The target is a DUF664 domain-containing protein from Glutamicibacter, and the sequence shown may be one domain of it: MHTEIPDLLDALGDSRSLLREAYVDLDEQGFTHRPHPGGPSLQDPLRLAIELELGWCALITHGERAQDTQPSVATASSLTAALQQYALVAAATDALISSLTVFDRRLSVPPTPWTPPGSTWSLRRVIAHLITQTAFQAGQAQTLRAGLAAAASGS

The binder is a nanobody of 125 residues, numbered here straight along the chain, and it starts as: QVQLVESGGGSVQAGGSLRLSCAASGNTSDVYVFGWFRQGPGKEREGVASILSKNGHTYYTDSVKGRFTISQDNAKNTIYLQMNSLKPEDTAMYFCAGLSLSGIGSRGVTGEVYWGRGTQVTVSS

In silico complex, binder last:
Amino acid sequence: MHTEIPDLLDALGDSRSLLREAYVDLDEQGFTHRPHPGGPSLQDPLRLAIELELGWCALITHGERAQDTQPSVATASSLTAALQQYALVAAATDALISSLTVFDRRLSVPPTPWTPPGSTWSLRRVIAHLITQTAFQAGQAQTLRAGLAAAASGS
Amino acid sequence: QVQLVESGGGSVQAGGSLRLSCAASGNTSDVYVFGWFRQGPGKEREGVASILSKNGHTYYTDSVKGRFTISQDNAKNTIYLQMNSLKPEDTAMYFCAGLSLSGIGSRGVTGEVYWGRGTQVTVSS
């Protein structure tokens, strides 16, 4: 009997906490500001983290029917609304992970620059992907947040 | 579109029980997960419990495990939160939420989040 579920949920939760830290005490101007034309705002890492979880959970749940899924969420009206979207998506992911009983089940995955067409991953590997990609978005968000503090120039 | 309406909130003494209901209507067949969230005075909204719509699997935050039970009645399109052994720190506005995924099996999949208006739960010492 495997007890990996608590550890995996903890690791994913840690990654989400790192992401959320970038948004503490952030106002709407900071959330929507784009320091460079055509570049990201703090809206982007949060949206991408939400879509990451939606897409992979759809793939886990529906298999090949969801292979071509390109998930999106309705644009949140505010930072508070976006964080509430994230909380619900996170709850959905945690419920799904808690329901998994066979981690070696193979899943056909979409091609990426790192994976040849026809690649398969175990469900364990998919959950690891959620962890690493959430942490990646957290890093992007923390960098964007640090840029806002520097631009404020001690005002 | 999905509408969510909570009921069953109220005031109760510590140690008591309440059962919250969330009536779901509209295109509920696309809803992937239902959840209960709560927001206490001066606090951020936090997840409490969730249920996967199709298989009924549940998840609970640690602070409510063993005391709260989420369930669904598909015939009534209703999601319940049975709250037992209530504590003053459970005092909050409780919200029902739903996440839908539409377009599964096509190139575009859209996720939409729905919230109810909330129902107040107050637990006195």
């Amino acid at each position: 009997m495997h007890t990996e579920i608590p550890d995996l949920l903890d690791a994913l939760g840690d990654s989400r906490s790192l992401l959320r830290e970038a948004y503490v005490d952030l106002d709407e101007q900071g959330f929507t500001h784009r320091p460079h034309p055509g570049g990201p705002s703090l809206q982007d890492p949060l949206r991408l983290a939400i879509e990451l979880e939606l897409g992979w959970c759809a793939l886990i749940t529906h298999g090949e029917r969801a292979q071509d899924t390109q998930p999106s969420v309705a644009t949140a009206s505010s930072l508070t609304a976006a964080l509430q979207q994230y909380a619900l998506v996170a709850a959905a992911t945690d419920a799904l992970i808690s329901s998994l009983t066979v981690f070696d089940r193979r899943l056909s995955v979409p091609p990426t620059p790192w994976t040849p067409p026809g690649s398969t991953w175990s469900l364990r590997r998919v959950i690891a992907h959620l962890i690493t990609q959430t942490a990646f978005q957290a890093g992007q968000a923390q960098t964007l947040r640090a840029g806002l503090a520097a631009a404020a120039s001690g005002s | 579109q999905v509408q969510l309406v909570e009921s069953g909130g109220g005031s109760v003494q510590a140690g008591g029980s309440l059962r919250l209901s969330c009536a779901a209507s509209g295109n509920t067949s696309d809803v992937y997960v239902f959840g209960w969230f709560r927001q206490g005075p001066g606090k951020e909204r936090e997840g409490v419990a969730s249920i996967l719509s199709k298989n009924g699997h549940t998840y609970y935050t640690d602070s409510v495990k063993g005391r709260f039970t989420i369930s669904q009645d598909n015939a009534k399109n209703t999601i319940y939160l049975q709250m037992n052994s209530l504590k003053p720190e459970d005092t909050a506005m409780y919200f029902c939420a739903g996440l839908s995924l539409s377009g599964i099996g096509s190139r575009g999949v859209t996720g939409e989040v729905y919230w109810g208006r909330g129902t107040q739960v107050t637990v006195s010492s």

Everything said below about shape or binding, outcomes included, comes from structure prediction rather than from a laboratory experiment.

The nanobody sits on a mostly helical face of the target. One helix offers L54, C57, A58, T61, H62 and R65; another offers Q84, L88, A91, A92, A95 and L96, with S98 and S99 near its end. Between them lies a loop from D68 to A74. Much of the helical surface is greasy, while the serines and the loop are more polar. In the starting design, Y32 and V33 of CDR1 reach A92, CDR2 runs along A95 to S99, and CDR3 covers L54 and L88 before following the loop, largely through backbone hydrogen bonds. Each variant below changes the working design, which is the best one found up to that point.

Is R107S likely to make the binder stickier toward the target? No, it is predicted to be about as sticky as before. R107 is in CDR3, where its backbone hydrogen-bonds with the backbone of the target's Q70. In the variant that bond is no longer seen, and S107 only grazes D68, T69 and Q70. Since the arginine was holding on by its backbone, its long charged side chain probably adds little here. The working design keeps R107.

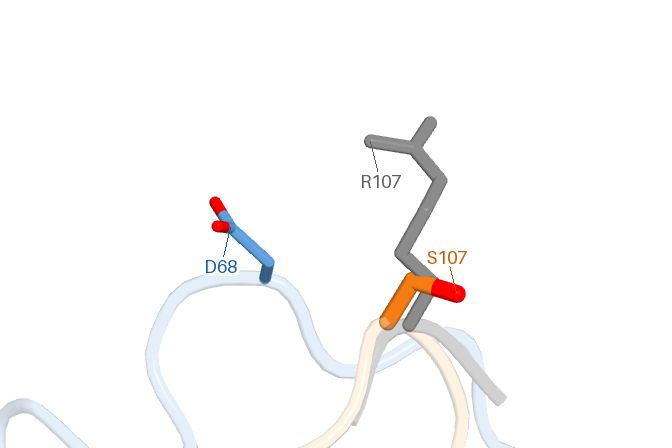
The R107S mutation close up, with the old side chain in gray, the new one in orange and target residue D68 in blue. In every panel, a dashed line is a polar contact in that particular model; the discussion ignores those that don't recur across predictions.

I'm planning to introduce H57F. What happens to binding? Binding is predicted to decrease. H57 sits in CDR2, where its side chain hydrogen-bonds to the backbone of the target's S98 and S99 and packs against both residues. With phenylalanine, the model no longer places the binder with confidence, so there are no new contacts to read. Phenylalanine keeps an aromatic ring but cannot hydrogen-bond through its side chain, which is a likely reason for the loss. H57 stays.

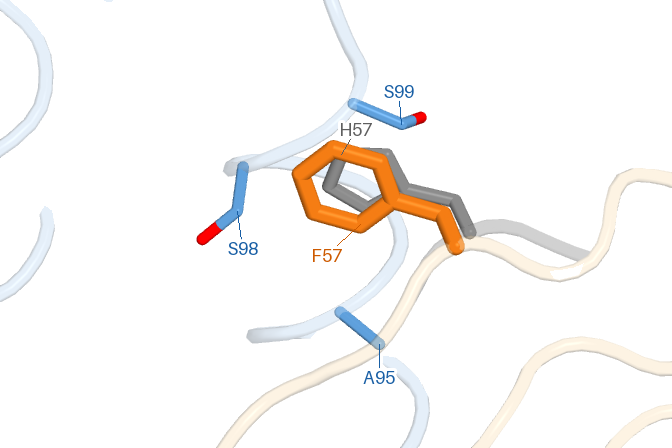
The H57F mutation close up, with target residues A95, S98 and S99.

Claim: the V33P variant and the working design bind the target about equally. True or false? False; the variant is predicted to bind far worse. V33 is a CDR1 residue that rests on the target's A92. Once it becomes proline, the predicted complex is too uncertain to interpret. Proline is the most rigid of the amino acids, so it may well disturb the shape of the loop as well as the contact itself. The working design keeps V33.

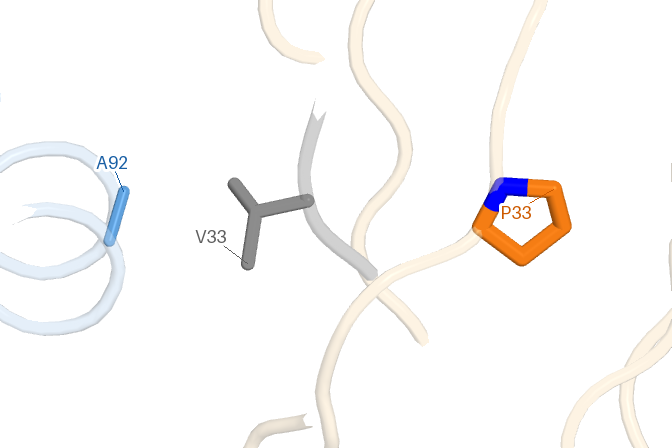
The V33P mutation close up, with the variant laid onto the earlier design's pose and target residue A92 shown.

Explain how L99F changes binding to the target. It is expected to erode binding. L99 belongs to CDR3 and nestles among the target's L54, L88 and V89, a thoroughly greasy setting. Phenylalanine is greasy too, yet the model loses its grip on where the binder sits. Polarity is therefore not the obvious problem; the larger, flat ring may simply fit less well than leucine. L99 remains in place.

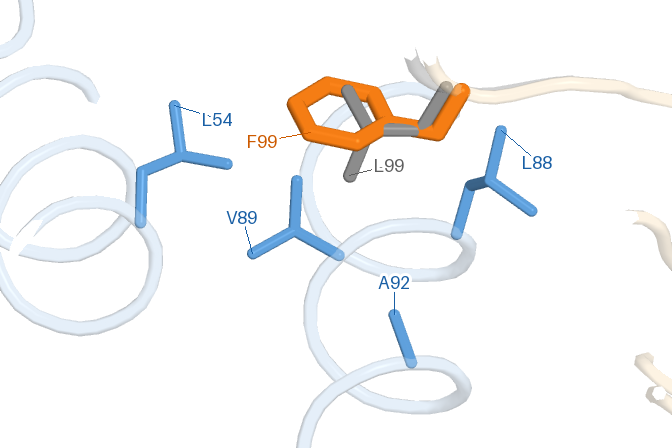
The L99F mutation close up, with target residues L54, L88, V89 and A92.

True or false: V113A would boost the binder's affinity for the target. True, affinity is predicted to go up, and by a large margin. V113, late in CDR3, packs against the target's Q85 and L88, whereas A113 only brushes them. The gains appear elsewhere: F37 now packs on A91, H57 adds a hydrogen bond to S98, and Y59 also packs on S98. A smaller side chain at 113 may let the rest of the binder settle more closely, though that is an inference. V113A is carried forward into the working design.

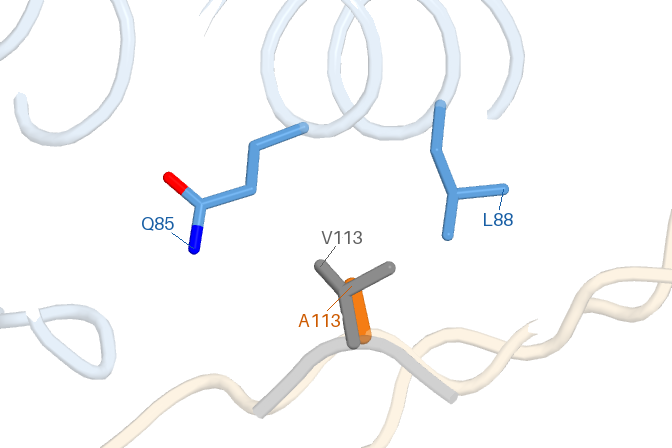
The V113A mutation close up, with target residues Q85 and L88.

My supervisor asked me to check this, so I would be grateful for your help: is the V33I version of the binder a better binder than the working design? No, it is predicted to be a poorer binder. I33 still packs on the target's A92, just as V33 does. What disappears is a backbone hydrogen bond between G111, in a different loop of the binder, and the target's S72. Isoleucine is slightly larger than valine, so mild crowding is possible, but the contacts do not settle the matter. V33 stays once more.

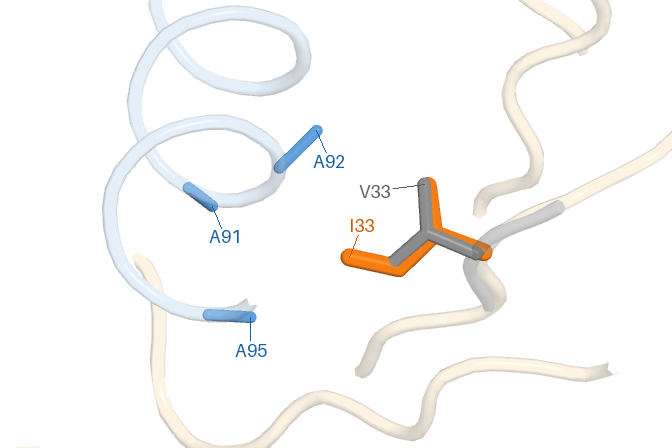
The V33I mutation close up, with target residues A91, A92 and A95.

Is Y59F likely to make the binder stickier toward the target? No, its stickiness is likely unchanged, according to the model. Y59, in CDR2, packs on the target's D94, A95 and S98, and F59 packs on the same three. Y32 also picks up a contact with C57, without any visible benefit in the prediction. The only thing removed is a hydroxyl group that had no hydrogen bond to the target, so the aromatic ring probably does most of the work. The working design retains Y59.

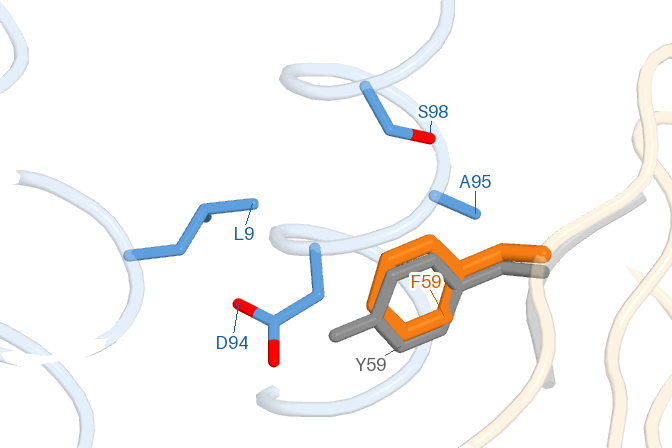
The Y59F mutation close up, with target residues L9, D94, A95 and S98.

I'm planning to introduce A97T. What happens to binding? Binding is predicted to increase. Position 97 opens CDR3, and both the old alanine and the new threonine pack on the target's L88. Around them there is a trade: A113 now packs on L88 as well, while Y32 loses its packing on A92. Threonine is somewhat larger than alanine, which may help fill the space near L88, but the contacts alone do not fully explain the gain. A97T joins V113A in the working design.

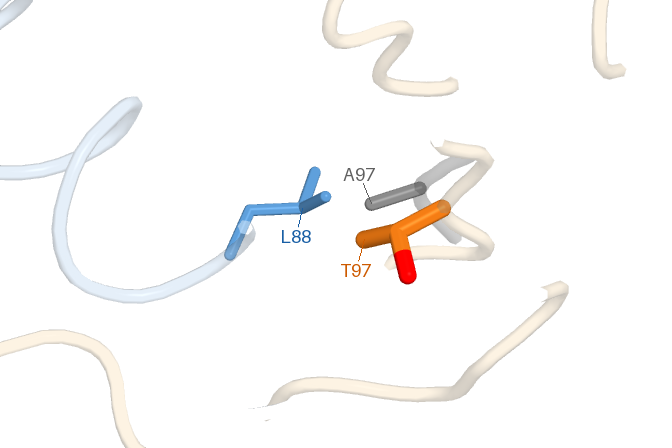
The A97T mutation close up, with target residue L88.

Claim: the L52Y+Y59V+R107Y variant and the working design bind the target about equally. True or false? False; the variant is predicted to bind far worse. Beforehand, L52 packs on the target's A95 and L96, Y59 packs on L9, D94, A95 and S98, and R107 shares a backbone hydrogen bond with Q70. Afterward, none of these regions can be placed reliably. Two of the mutations swap side-chain size in CDR2, bulkier at 52 and smaller at 59, which could upset the packing there. Because all three arrive together, none can be singled out for blame. All three are dropped.

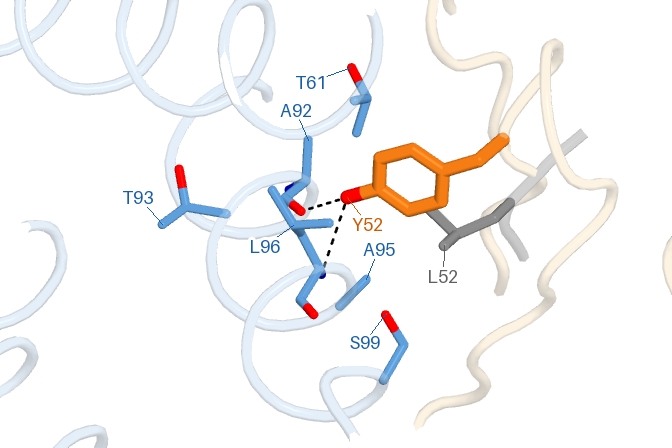
The L52Y mutation close up, with target residues T61, A92, T93, A95, L96 and S99.

Explain how Y32F+H57Y+T110I changes binding to the target. It is predicted to boost binding. In CDR1, Y32 was only skimming C57 and A92, but F32 packs on C57, T61, A92 and L96. In CDR2, Y57 still packs on S98 and S99 and hydrogen-bonds to the backbone of S98, though it gives up two other hydrogen bonds that H57 made, to S98 and to the backbone of S99. In CDR3, I110 merely skims S72, as T110 did. L52 also loses A95, and A113 loses L88. A less polar residue at 32 seems to suit its mostly greasy neighbors, but this variant cannot divide the credit among its mutations. All three are carried forward.

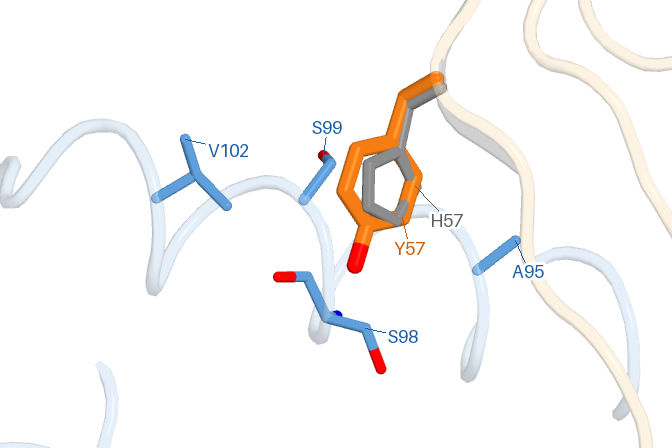
The H57Y mutation close up, with target residues A95, S98, S99 and V102.

True or false: L101Y would boost the binder's affinity for the target. False; affinity is predicted to go down. This one is instructive because the local contacts look richer. L101, in CDR3, packs on the target's L54 and A58; Y101 packs on those and C57, and its side chain hydrogen-bonds to the backbone of L54 and A58. Meanwhile, F32 loses its packing on L96. The bulkier tyrosine may cost more in fit than its new contacts return. L101 stays.

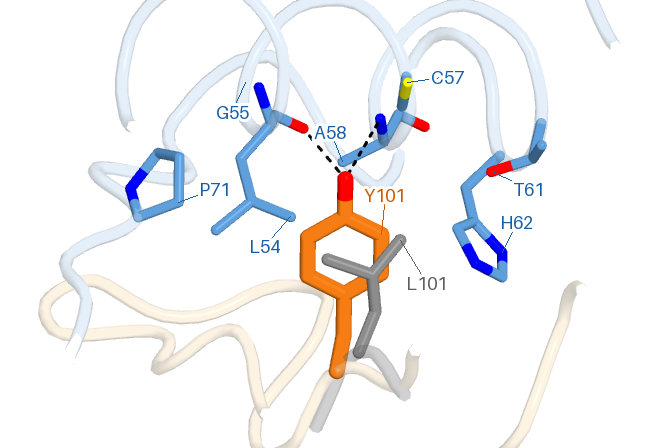
The L101Y mutation close up, with target residues L54, G55, C57, A58, T61, H62 and P71.

My supervisor has another one to check, and I would be grateful for your help: is the F32W+L52V+G98Y version of the binder a better binder than the working design? No, it is predicted to be a much poorer one. F32 had been packing on C57, T61, A92 and L96, L52 on L96, and G98 was just within reach of L88. The model cannot settle on a pose for the variant. Tryptophan is larger than phenylalanine, and tyrosine is far larger than glycine, so crowding is a reasonable suspicion, but the three mutations cannot be told apart. The working design is left as it was.

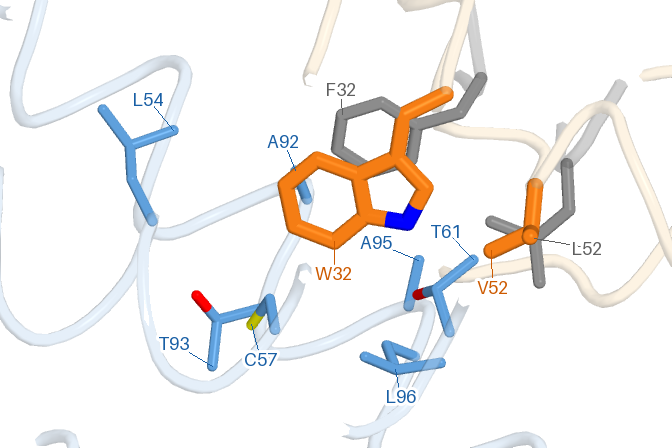
The F32W and L52V mutations close up, with target residues L54, C57, T61, A92, T93, A95 and L96.

Is I110T likely to make the binder stickier toward the target? No, the prediction is that stickiness hardly changes. This mutation restores the threonine that an earlier variant replaced. I110 lightly touches the target's S72, and T110 lightly touches S72 and A74. With so little contact either way, the side chain at 110 probably matters little, which suggests that T110I contributed little to the earlier three-part gain. I110 is kept.

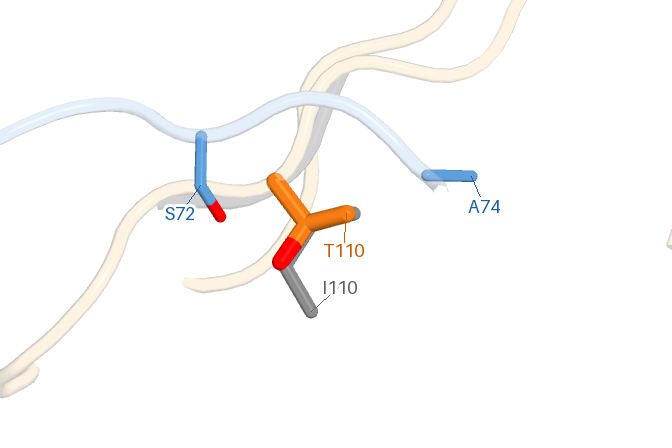
The I110T mutation close up, with target residues S72 and A74.

I'm planning to introduce Y57D. What happens to binding? Binding is predicted to decrease sharply. Y57 packs on the target's S98 and S99 and hydrogen-bonds to the backbone of S98. With aspartate, the predicted pose becomes unreliable. Aspartate is small and negatively charged and has no aromatic ring, so it probably cannot replace tyrosine's packing, even though it is able to hydrogen-bond. Y57 stays.

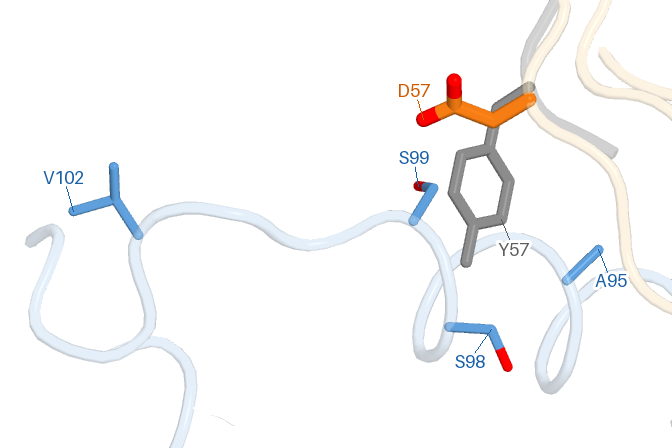
The Y57D mutation close up, with target residues A95, S98, S99 and V102.

Claim: the F32L+G105P+R107T variant and the working design bind the target about equally. True or false? False; the variant is predicted to bind worse. L32 packs on T61 and L96 but no longer on C57 or A92. P105 gains packing on H62 and A66 and a hydrogen bond from its backbone to T69, where G105 had only grazed R65. T107 just brushes T69, without R107's backbone bond to Q70. Elsewhere, L52 gains A95, L101 gains C57 and A113 gains Q85, while R45 loses Q84 and I104 loses H62 and R65. Leucine's smaller, non-aromatic side chain may cover less of the surface than phenylalanine's, but the combined variant cannot prove that this is the cause. None of the three is adopted.

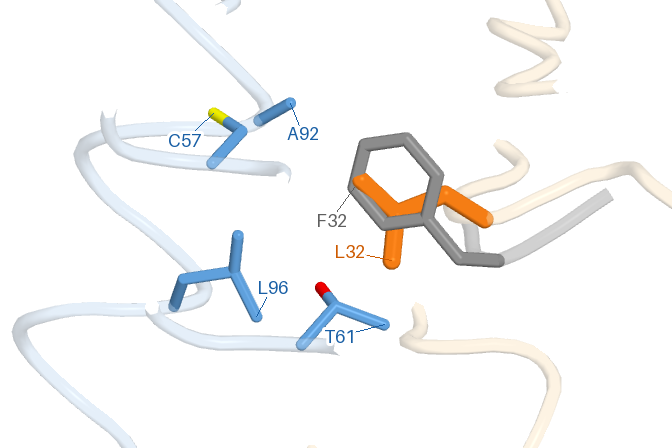
The F32L mutation close up, with target residues C57, T61, A92 and L96.

Explain how Y57K+S106F+Y114F changes binding to the target. It is predicted to erode binding badly. Y57 was packing on S98 and S99 and hydrogen-bonding to the backbone of S98, while S106 and Y114 made only glancing contact with T69 and L88. No trustworthy arrangement emerges for the variant. Lysine brings a positive charge and no ring to position 57, which may be part of the trouble, though the other two mutations could also contribute. The working design keeps Y57, S106 and Y114.

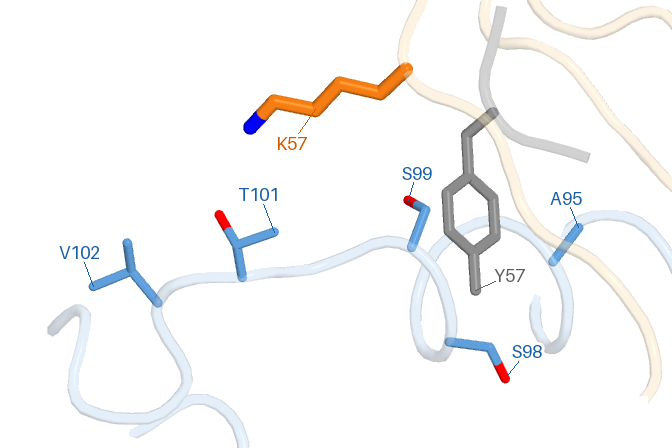
The Y57K mutation close up, with target residues A95, S98, S99, T101 and V102.

That leaves the working design with V113A, A97T, Y32F, H57Y and T110I as the overall best, predicted to bind far better than the starting nanobody: QVQLVESGGGSVQAGGSLRLSCAASGNTSDVFVFGWFRQGPGKEREGVASILSKNGYTYYTDSVKGRFTISQDNAKNTIYLQMNSLKPEDTAMYFCTGLSLSGIGSRGVIGEAYWGRGTQVTVSS

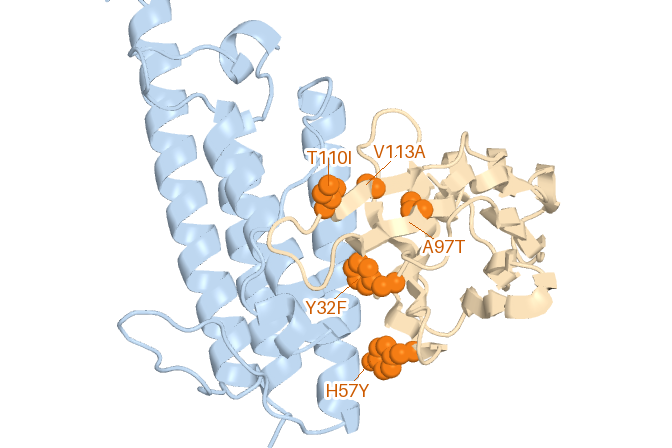
The whole final complex, with the target in pale blue, the binder in pale orange and the side chains that differ from the start as orange spheres.

What does this target want from a binder? The predictions favor greasy side chains of well-matched size over the helices. F32 covers C57, T61, A92 and L96; L99 sits among L54, L88 and V89; L101 packs on L54 and A58; and L52 reaches L96. Larger is not automatically better: L99F and L101Y both fare worse alone, and bulkier residues at 32 and 52 appear only in combinations that fail. V33 also looks worth keeping, since both proline and isoleucine are predicted to hurt.

Near L88, the predictions favor a small alanine at 113 and threonine at 97. At the serine end, position 57 seems to want an aromatic ring that can also hydrogen-bond. Tyrosine belongs to the best design and histidine served before it, whereas phenylalanine and aspartate fall short, and lysine fails in company with other mutations. Position 59 appears to need its ring more than its hydroxyl.

Along the target's loop, the binder's backbone does much of the holding, with R107 bonded to Q70 and V109 and G111 to S72. Side chains at 107 and 110 seem more forgiving, as R107S and I110T each leave the prediction about level. The safest course is to preserve the shape of CDR3, avoid charge at 57 and avoid extra bulk where the greasy contacts already fit, while remembering that only an experiment can show whether any of these designs binds.